# Shaping a minibinder against an HK97 gp10 family phage protein

A tryptophan juts from a helix of the target, an HK97 gp10 family phage protein from unclassified Candidatus Tectomicrobia, with lysine and arginine side chains close by. An 80-residue minibinder lays two helices over this region and pairs its last strand with the target's sheet.

Target sequence: MAAIEWDEEIAGTLLEGEGERILFDLAEAAVADISELLRAEVEARAPEGVTGALRGSIVSEVEGRPLDGLRGEVFSESPYAAAVEEGRAPGGFPPWRPGSPLHAWVRKRMGVSDREAGHVSYLVARSIARRGIQGRHMFRDALAASEGRIEERVRRLGGEIAEALGG

Starting binder sequence: MSKKKTYTEEEIEAILDEVQSENASDEDRDLLILLQAGGLLPIEGETEEEREERRRLAYPDGQDPVLANEDGVRISFSLN

This is the structural model for those sequences.
């Protein structure tokens, strides 16, 4: 499970009637902008694949109300996305003997006979046990890469609120 | 006497890098999911007994190298 939380507060707001609606609209626009910039950055770091299915699975949502807090999410429910993000730690051998998914994969992907596949699948399993499979961390790295743009958007929201209240 | 077909460590590492690349095949993606999930990701409509049997078949030696991430992956943030 990869979940990252980040909170900002909007300071100095008096909210009743029209002020509440103006603040809601401004805050919603900011959360939407931040959600979209993060979504695009995650998508750019994700492997495209043959069908683009992984990239297509990355979506953003905005929910909540200004008085209860607005919340944005960028996520994928794809098991492949989770696997690419986290990778696999080194340590144990994955199952590699005939009958295992790895053995079947070796036969098909690497074009070896049944006689050769046992040895080759062992070598692949050993490599995975020794090195793991490094995660690409497309979500983690997208967030890190976007911190400056998020801070600037939040700063702009603050200015927008100040202008709206001052006018 | 014919030469045995085999792969060097470098060749294997390159193929494993491709499993996460834009060139990954459907089979590559399925393999990565299984390697990461340890066979624990639910299949829609599957009972717990069916999942346990699937886990047993996938990992007959009892090694479970990676915990499944059933919820996928996400970033959440809030403004108040």

All structures and binding effects here are computed rather than measured, and may be mistaken. Each round makes replacements in the running best, the top-ranked binder so far.

## Round 1: Y7L/A24M

The Y7L/A24M variant is predicted to bind less tightly than the starting design. In a binder loop, Y7 hydrogen-bonds to the backbone of target M110 and lies against M110 and V120. Leucine, shorter and lacking a hydroxyl, keeps only the M110 packing. In another loop, M24 gains a backbone hydrogen bond with target V50 and rests on Y80, but binder L32 loses Y80. The losses apparently outweigh the gains, and both replacements are dropped.

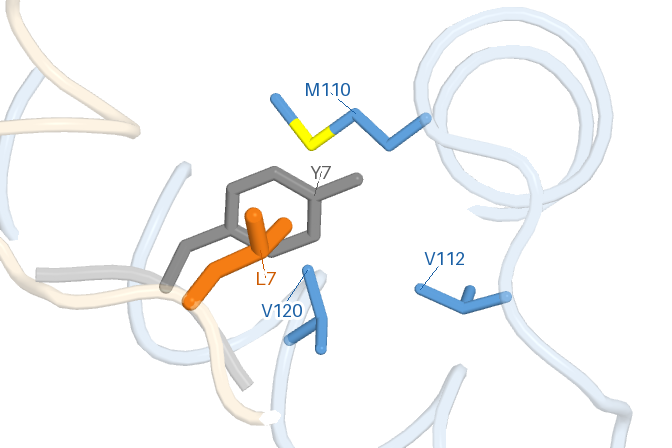
Y7L beside target M110, V112 and V120, with the old side chain gray, the new one orange and target residues blue. Throughout, dashed lines are the polar contacts of just the one model drawn; the text goes by what most predictions agree on, which may be fewer bonds.

## Round 2: L31F/A68V

After L31F/A68V, predicted binding improves. In the binder's second helix, F31 meets target L102 and W105 as leucine does, but an aromatic ring may fit the tryptophan better. Loop residue A68 has no lasting partner, whereas valine reaches target A82 and E86. Either replacement could be responsible, and both enter the running best.

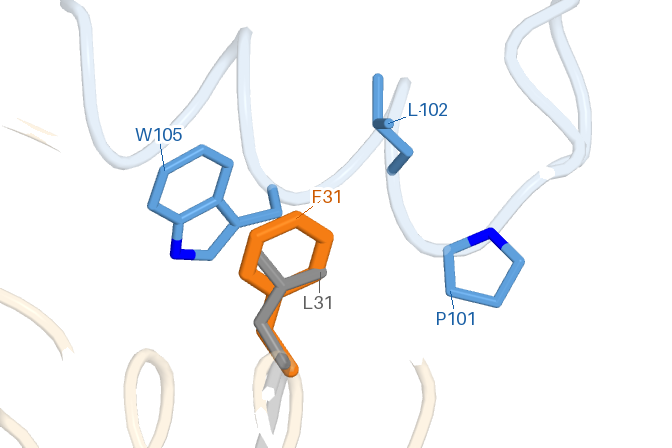
L31F with target P101, L102 and W105.

## Round 3: R74V/S76W/S78W

With R74V/S76W/S78W included, the binder is expected to underperform the running best. All three sit on the binder's strand. V74 still touches target F75 but gives up a salt bridge to E73, and W76 loses serine's hydrogen bond to that same glutamate. The tryptophans spread over target A3, R71 and their neighbours, which seemingly fails to repay the lost polar contacts. None is kept.

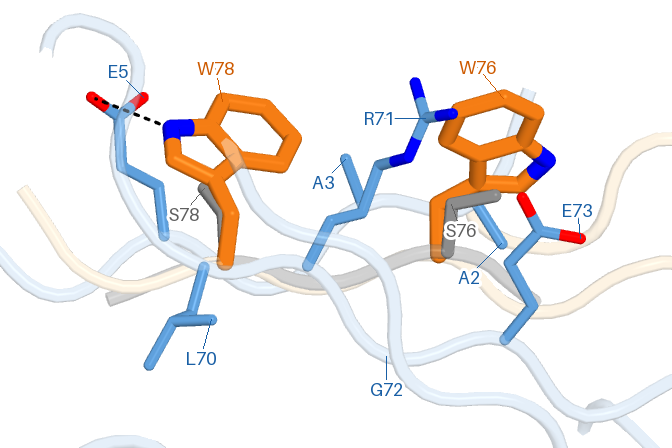
S76W/S78W with target A2, A3, E5, R71 and E73.

## Round 4: K4Y/E18L/L35S

The K4Y/E18L/L35S variant binds less tightly in the model and is set aside. Near the binder's start, Y4 gains contacts with target R115 and E116. In the first helix, however, L18 cannot form glutamate's salt bridge to target R109, and in the second, the small, polar S35 loses leucine's packing against target P94 and I128. Either loss could explain the decline.

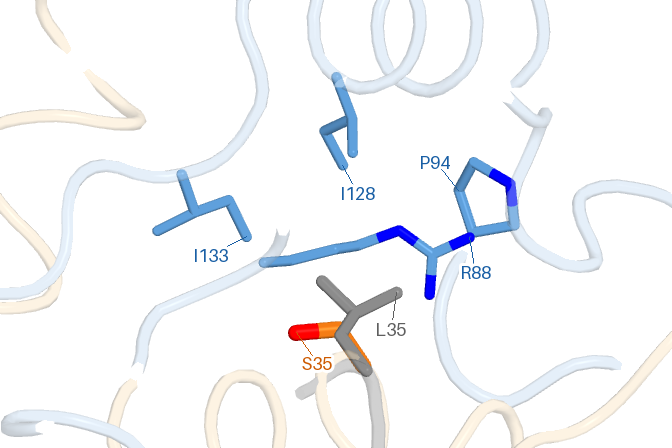
L35S among target R88, P94, I128 and I133.

## Round 5: K4R/E9S/E27K

Computed binding after K4R/E9S/E27K is reduced. Binder position 4 only grazes target E116 either way, and S9 gains a hydrogen bond to target R126. Reversing the charge at position 27, in the second helix, removes a salt bridge to target K108, and the binder shifts its seat. Added positive charge probably suits this basic surface poorly. The running best stands.

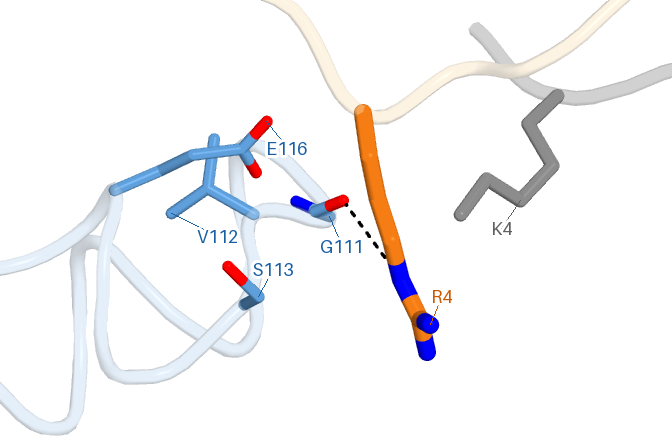
K4R near target G111, V112, S113 and E116, with the old binder laid onto the new pose.

## Round 6: Q20F/Q36R

Carrying Q20F/Q36R, the binder is predicted to trail the running best. At the end of the first helix, F20 trades a hydrogen bond to the backbone of target Q134 for nonpolar contact with V84 and I133. In the second helix, R36 gains a salt bridge to target E86 but loses glutamine's contacts with G87 and R88, including a hydrogen bond to the G87 backbone. These exchanges appear not to pay, and the variant is dropped.

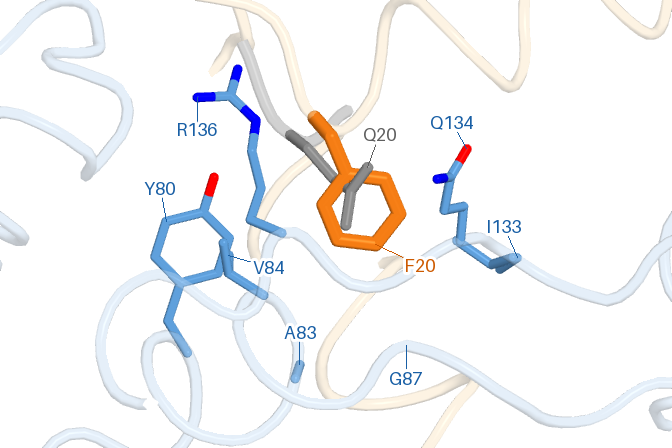
Q20F with target V84, I133, Q134 and R136.

## Round 7: Q20F/Q36R/G39D

The Q20F/Q36R/G39D variant is predicted to bind far more tightly than the running best. It differs from the previous variant only by G39D, so that replacement accounts for the turnaround in this setting. Glycine, at the end of the second helix, makes no steady contact, while aspartate forms a salt bridge with target R88.

Binder R36 still pairs with target E86, so two opposite charges on the binder now face a complementary pair on the target, a likely source of the gain. Whether D39 needs R36 or F20 is untested. All three are carried forward.

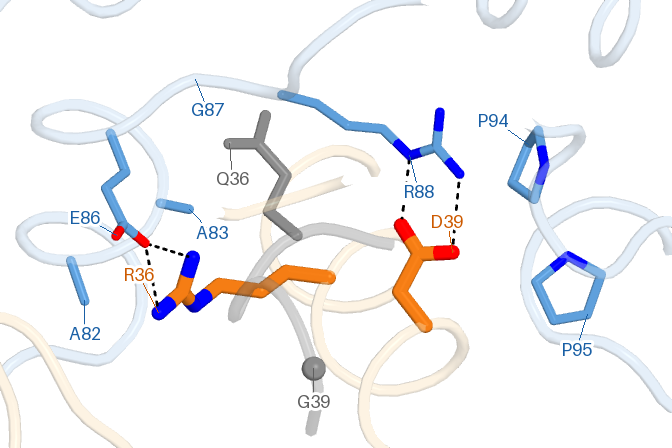
Q36R/G39D with target A82, A83, E86, G87 and R88.

## Round 8: R29Q/A58S

Modelled binding falls sharply after R29Q/A58S. In the second helix, R29 lies against target Y80, whereas glutamine turns to the backbone of target E48 and G49. In the third helix, A58 touches target R88 and shares a backbone hydrogen bond with A89; serine loses both. The whole binder also shifts, making blame hard to assign. Neither replacement is kept.

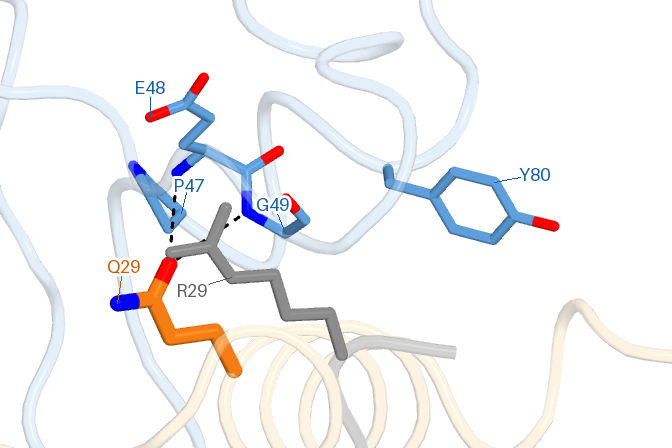
R29Q with target P47, E48, G49 and Y80.

## Round 9: L35Y/A58L/S76Q

With L35Y/A58L/S76Q in place, the binder is expected to fall far short of the running best. Y35 hydrogen-bonds to target R88 and reaches I133 but loses I128, as serine does in round 4, suggesting that leucine fits this spot better. L58 keeps its backbone bond but leaves target R88. On the strand, Q76 holds target E73 yet loses the backbone pairing with I4. The set is discarded.

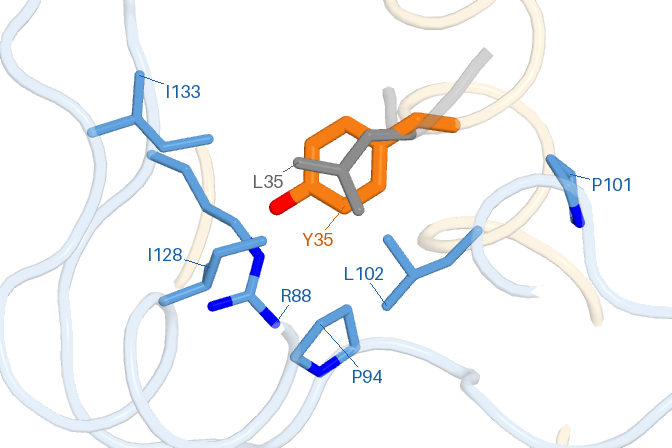
L35Y among target R88, P94, I128 and I133.

## Round 10: I12L/R29H/Y59D

The I12L/R29H/Y59D variant is computed to bind much less tightly and is dropped. In the first helix, L12 preserves contact with target L123 and V124 and adds M110, so it seems the mildest change. H29 moves from target Y80 to P47. Loop residue Y59 rests on target E86 and R88, and aspartate engages neither, perhaps because it is short and repelled by E86.

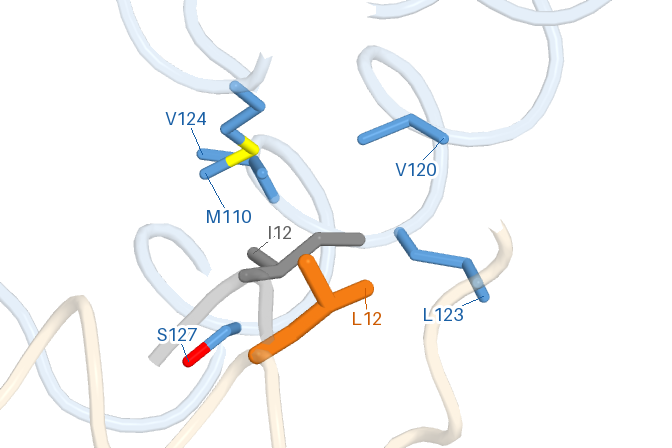
I12L with target M110, V120, L123, V124 and S127.

## Round 11: E9D/V66I

Predicted binding after E9D/V66I is essentially unchanged. In the first helix, the shorter D9 still bridges to target R126 and R130. In a binder loop, I66 covers target F139 and R140 just as valine does. Similar chemistry keeps the same partners, and the running best stays as it is.

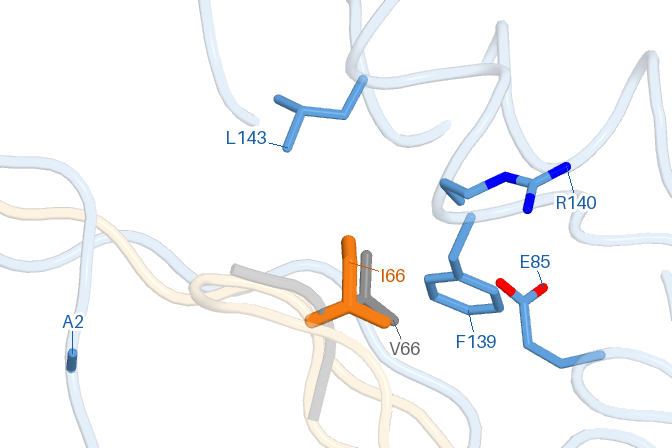
V66I near target E85, F139, R140 and L143.

## Round 12: I12K/L67F/F77H

As long as I12K/L67F/F77H is included, the binder is expected to lag far behind the running best. No reliable model of the complex emerges, so only the old contacts offer clues. Binder I12 sits on target L123 and V124, and loop residue L67 touches target M1. On the strand, F77 fills a largely nonpolar pocket that includes target I4, W6, V31, I34 and L38. A charge at 12 and a polar ring at 77 plausibly disrupt hydrophobic packing. Nothing is kept.

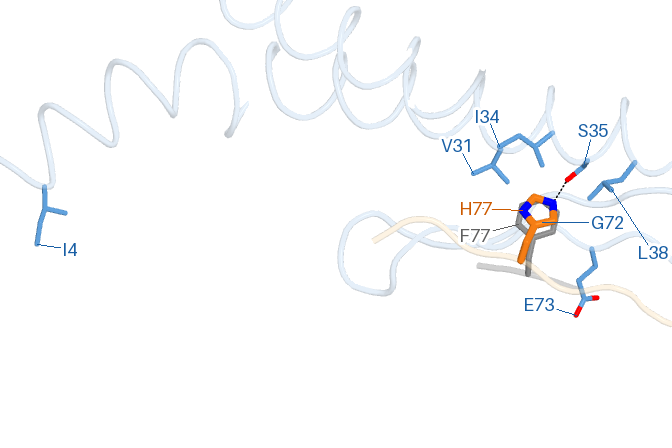
F77H with target I4, V31, I34, S35, L38 and G72.

## Round 13: E9D/F31I/R74K

The E9D/F31I/R74K variant is predicted to bind far less tightly and is set aside. D9 keeps its salt bridges and appears tolerated in round 11, which points toward the other two. I31 still touches target W105 but exchanges L102 for P101 and has no aromatic face. K74 retains the bridge to target E73 while coming close to the positively charged target R71. Their separate effects are unknown.

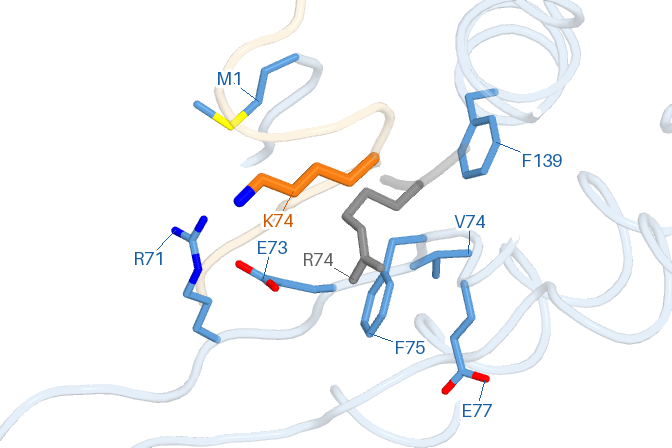
R74K with target R71, E73 and F75.

## Round 14: Y59R/G62V/V68L

After Y59R/G62V/V68L, modelled binding stays about the same. All three lie in a binder loop. R59 gains a salt bridge to target E86 and a hydrogen bond to the G87 backbone, possibly offset by repulsion from target R88. Position 62 finds no steady partner either way, and L68 keeps target A82 while swapping E86 for E85. The replacements are not adopted.

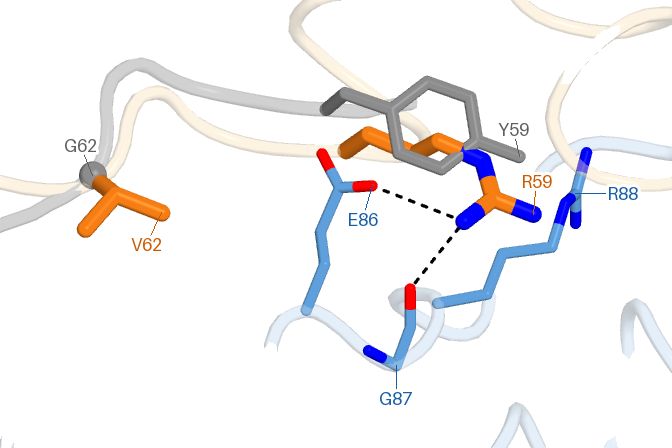
Y59R/G62V with target E86, G87 and R88.

## Round 15: E27Y/R29A

With E27Y/R29A included, the binder is predicted to underperform the running best. Y27 settles against target W105 and R109 but forfeits the salt bridge to K108, echoing round 5. A29 still touches target Y80, though alanine offers less surface than arginine. The lost charge pair is a plausible cause, but is not isolated. Both are dropped.

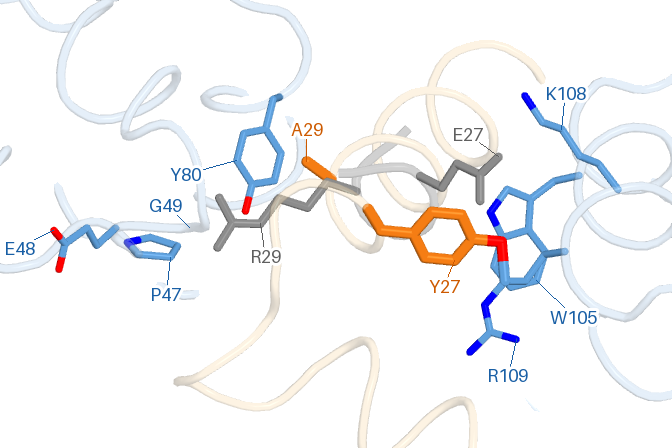
E27Y/R29A with target Y80, W105, K108 and R109.

## The overall best

The best design comes from round 7. It carries Q20F/L31F/Q36R/G39D/A68V and is predicted to bind far more tightly than the start, with a confidently modelled interface.

Final binder sequence: MSKKKTYTEEEIEAILDEVFSENASDEDRDFLILLRAGDLLPIEGETEEEREERRRLAYPDGQDPVLVNEDGVRISFSLN

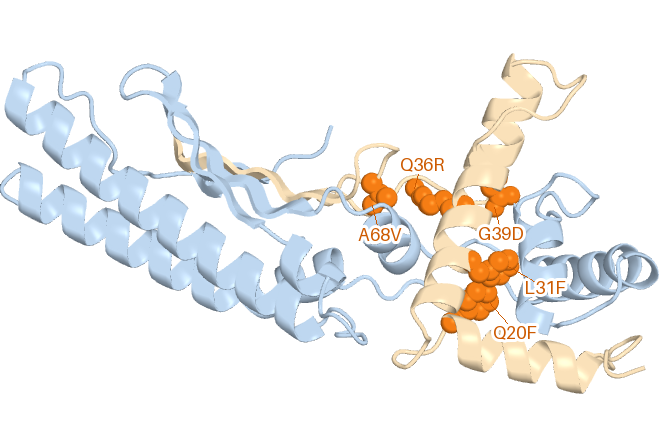
The final complex, with the target pale blue, the binder pale orange and side chains that differ from the start as orange spheres.

## What this target wants from a binder

The predictions favor matched charges around a hydrophobic centre. The clearest case is binder D39 facing target R88, alongside binder R36 facing target E86. Acidic side chains at binder positions 9, 18 and 27 meet the target's basic helices.

Among the nonpolar positions, the favored binder has F31 against target L102 and W105, L35 against target P94 and I128, aliphatic residues at 12 and 68, and F77 in the pocket beside the sheet. Its strand keeps the backbone pairing, with R74 and S76 engaging target E73. Binder Y7, R29 and A58 also seem worth retaining, although each is only ever changed alongside other positions.

The predictions disfavor variants that put polar groups on hydrophobic patches, remove acids facing target K108 or R109, or trade the strand's polar contacts for bulk.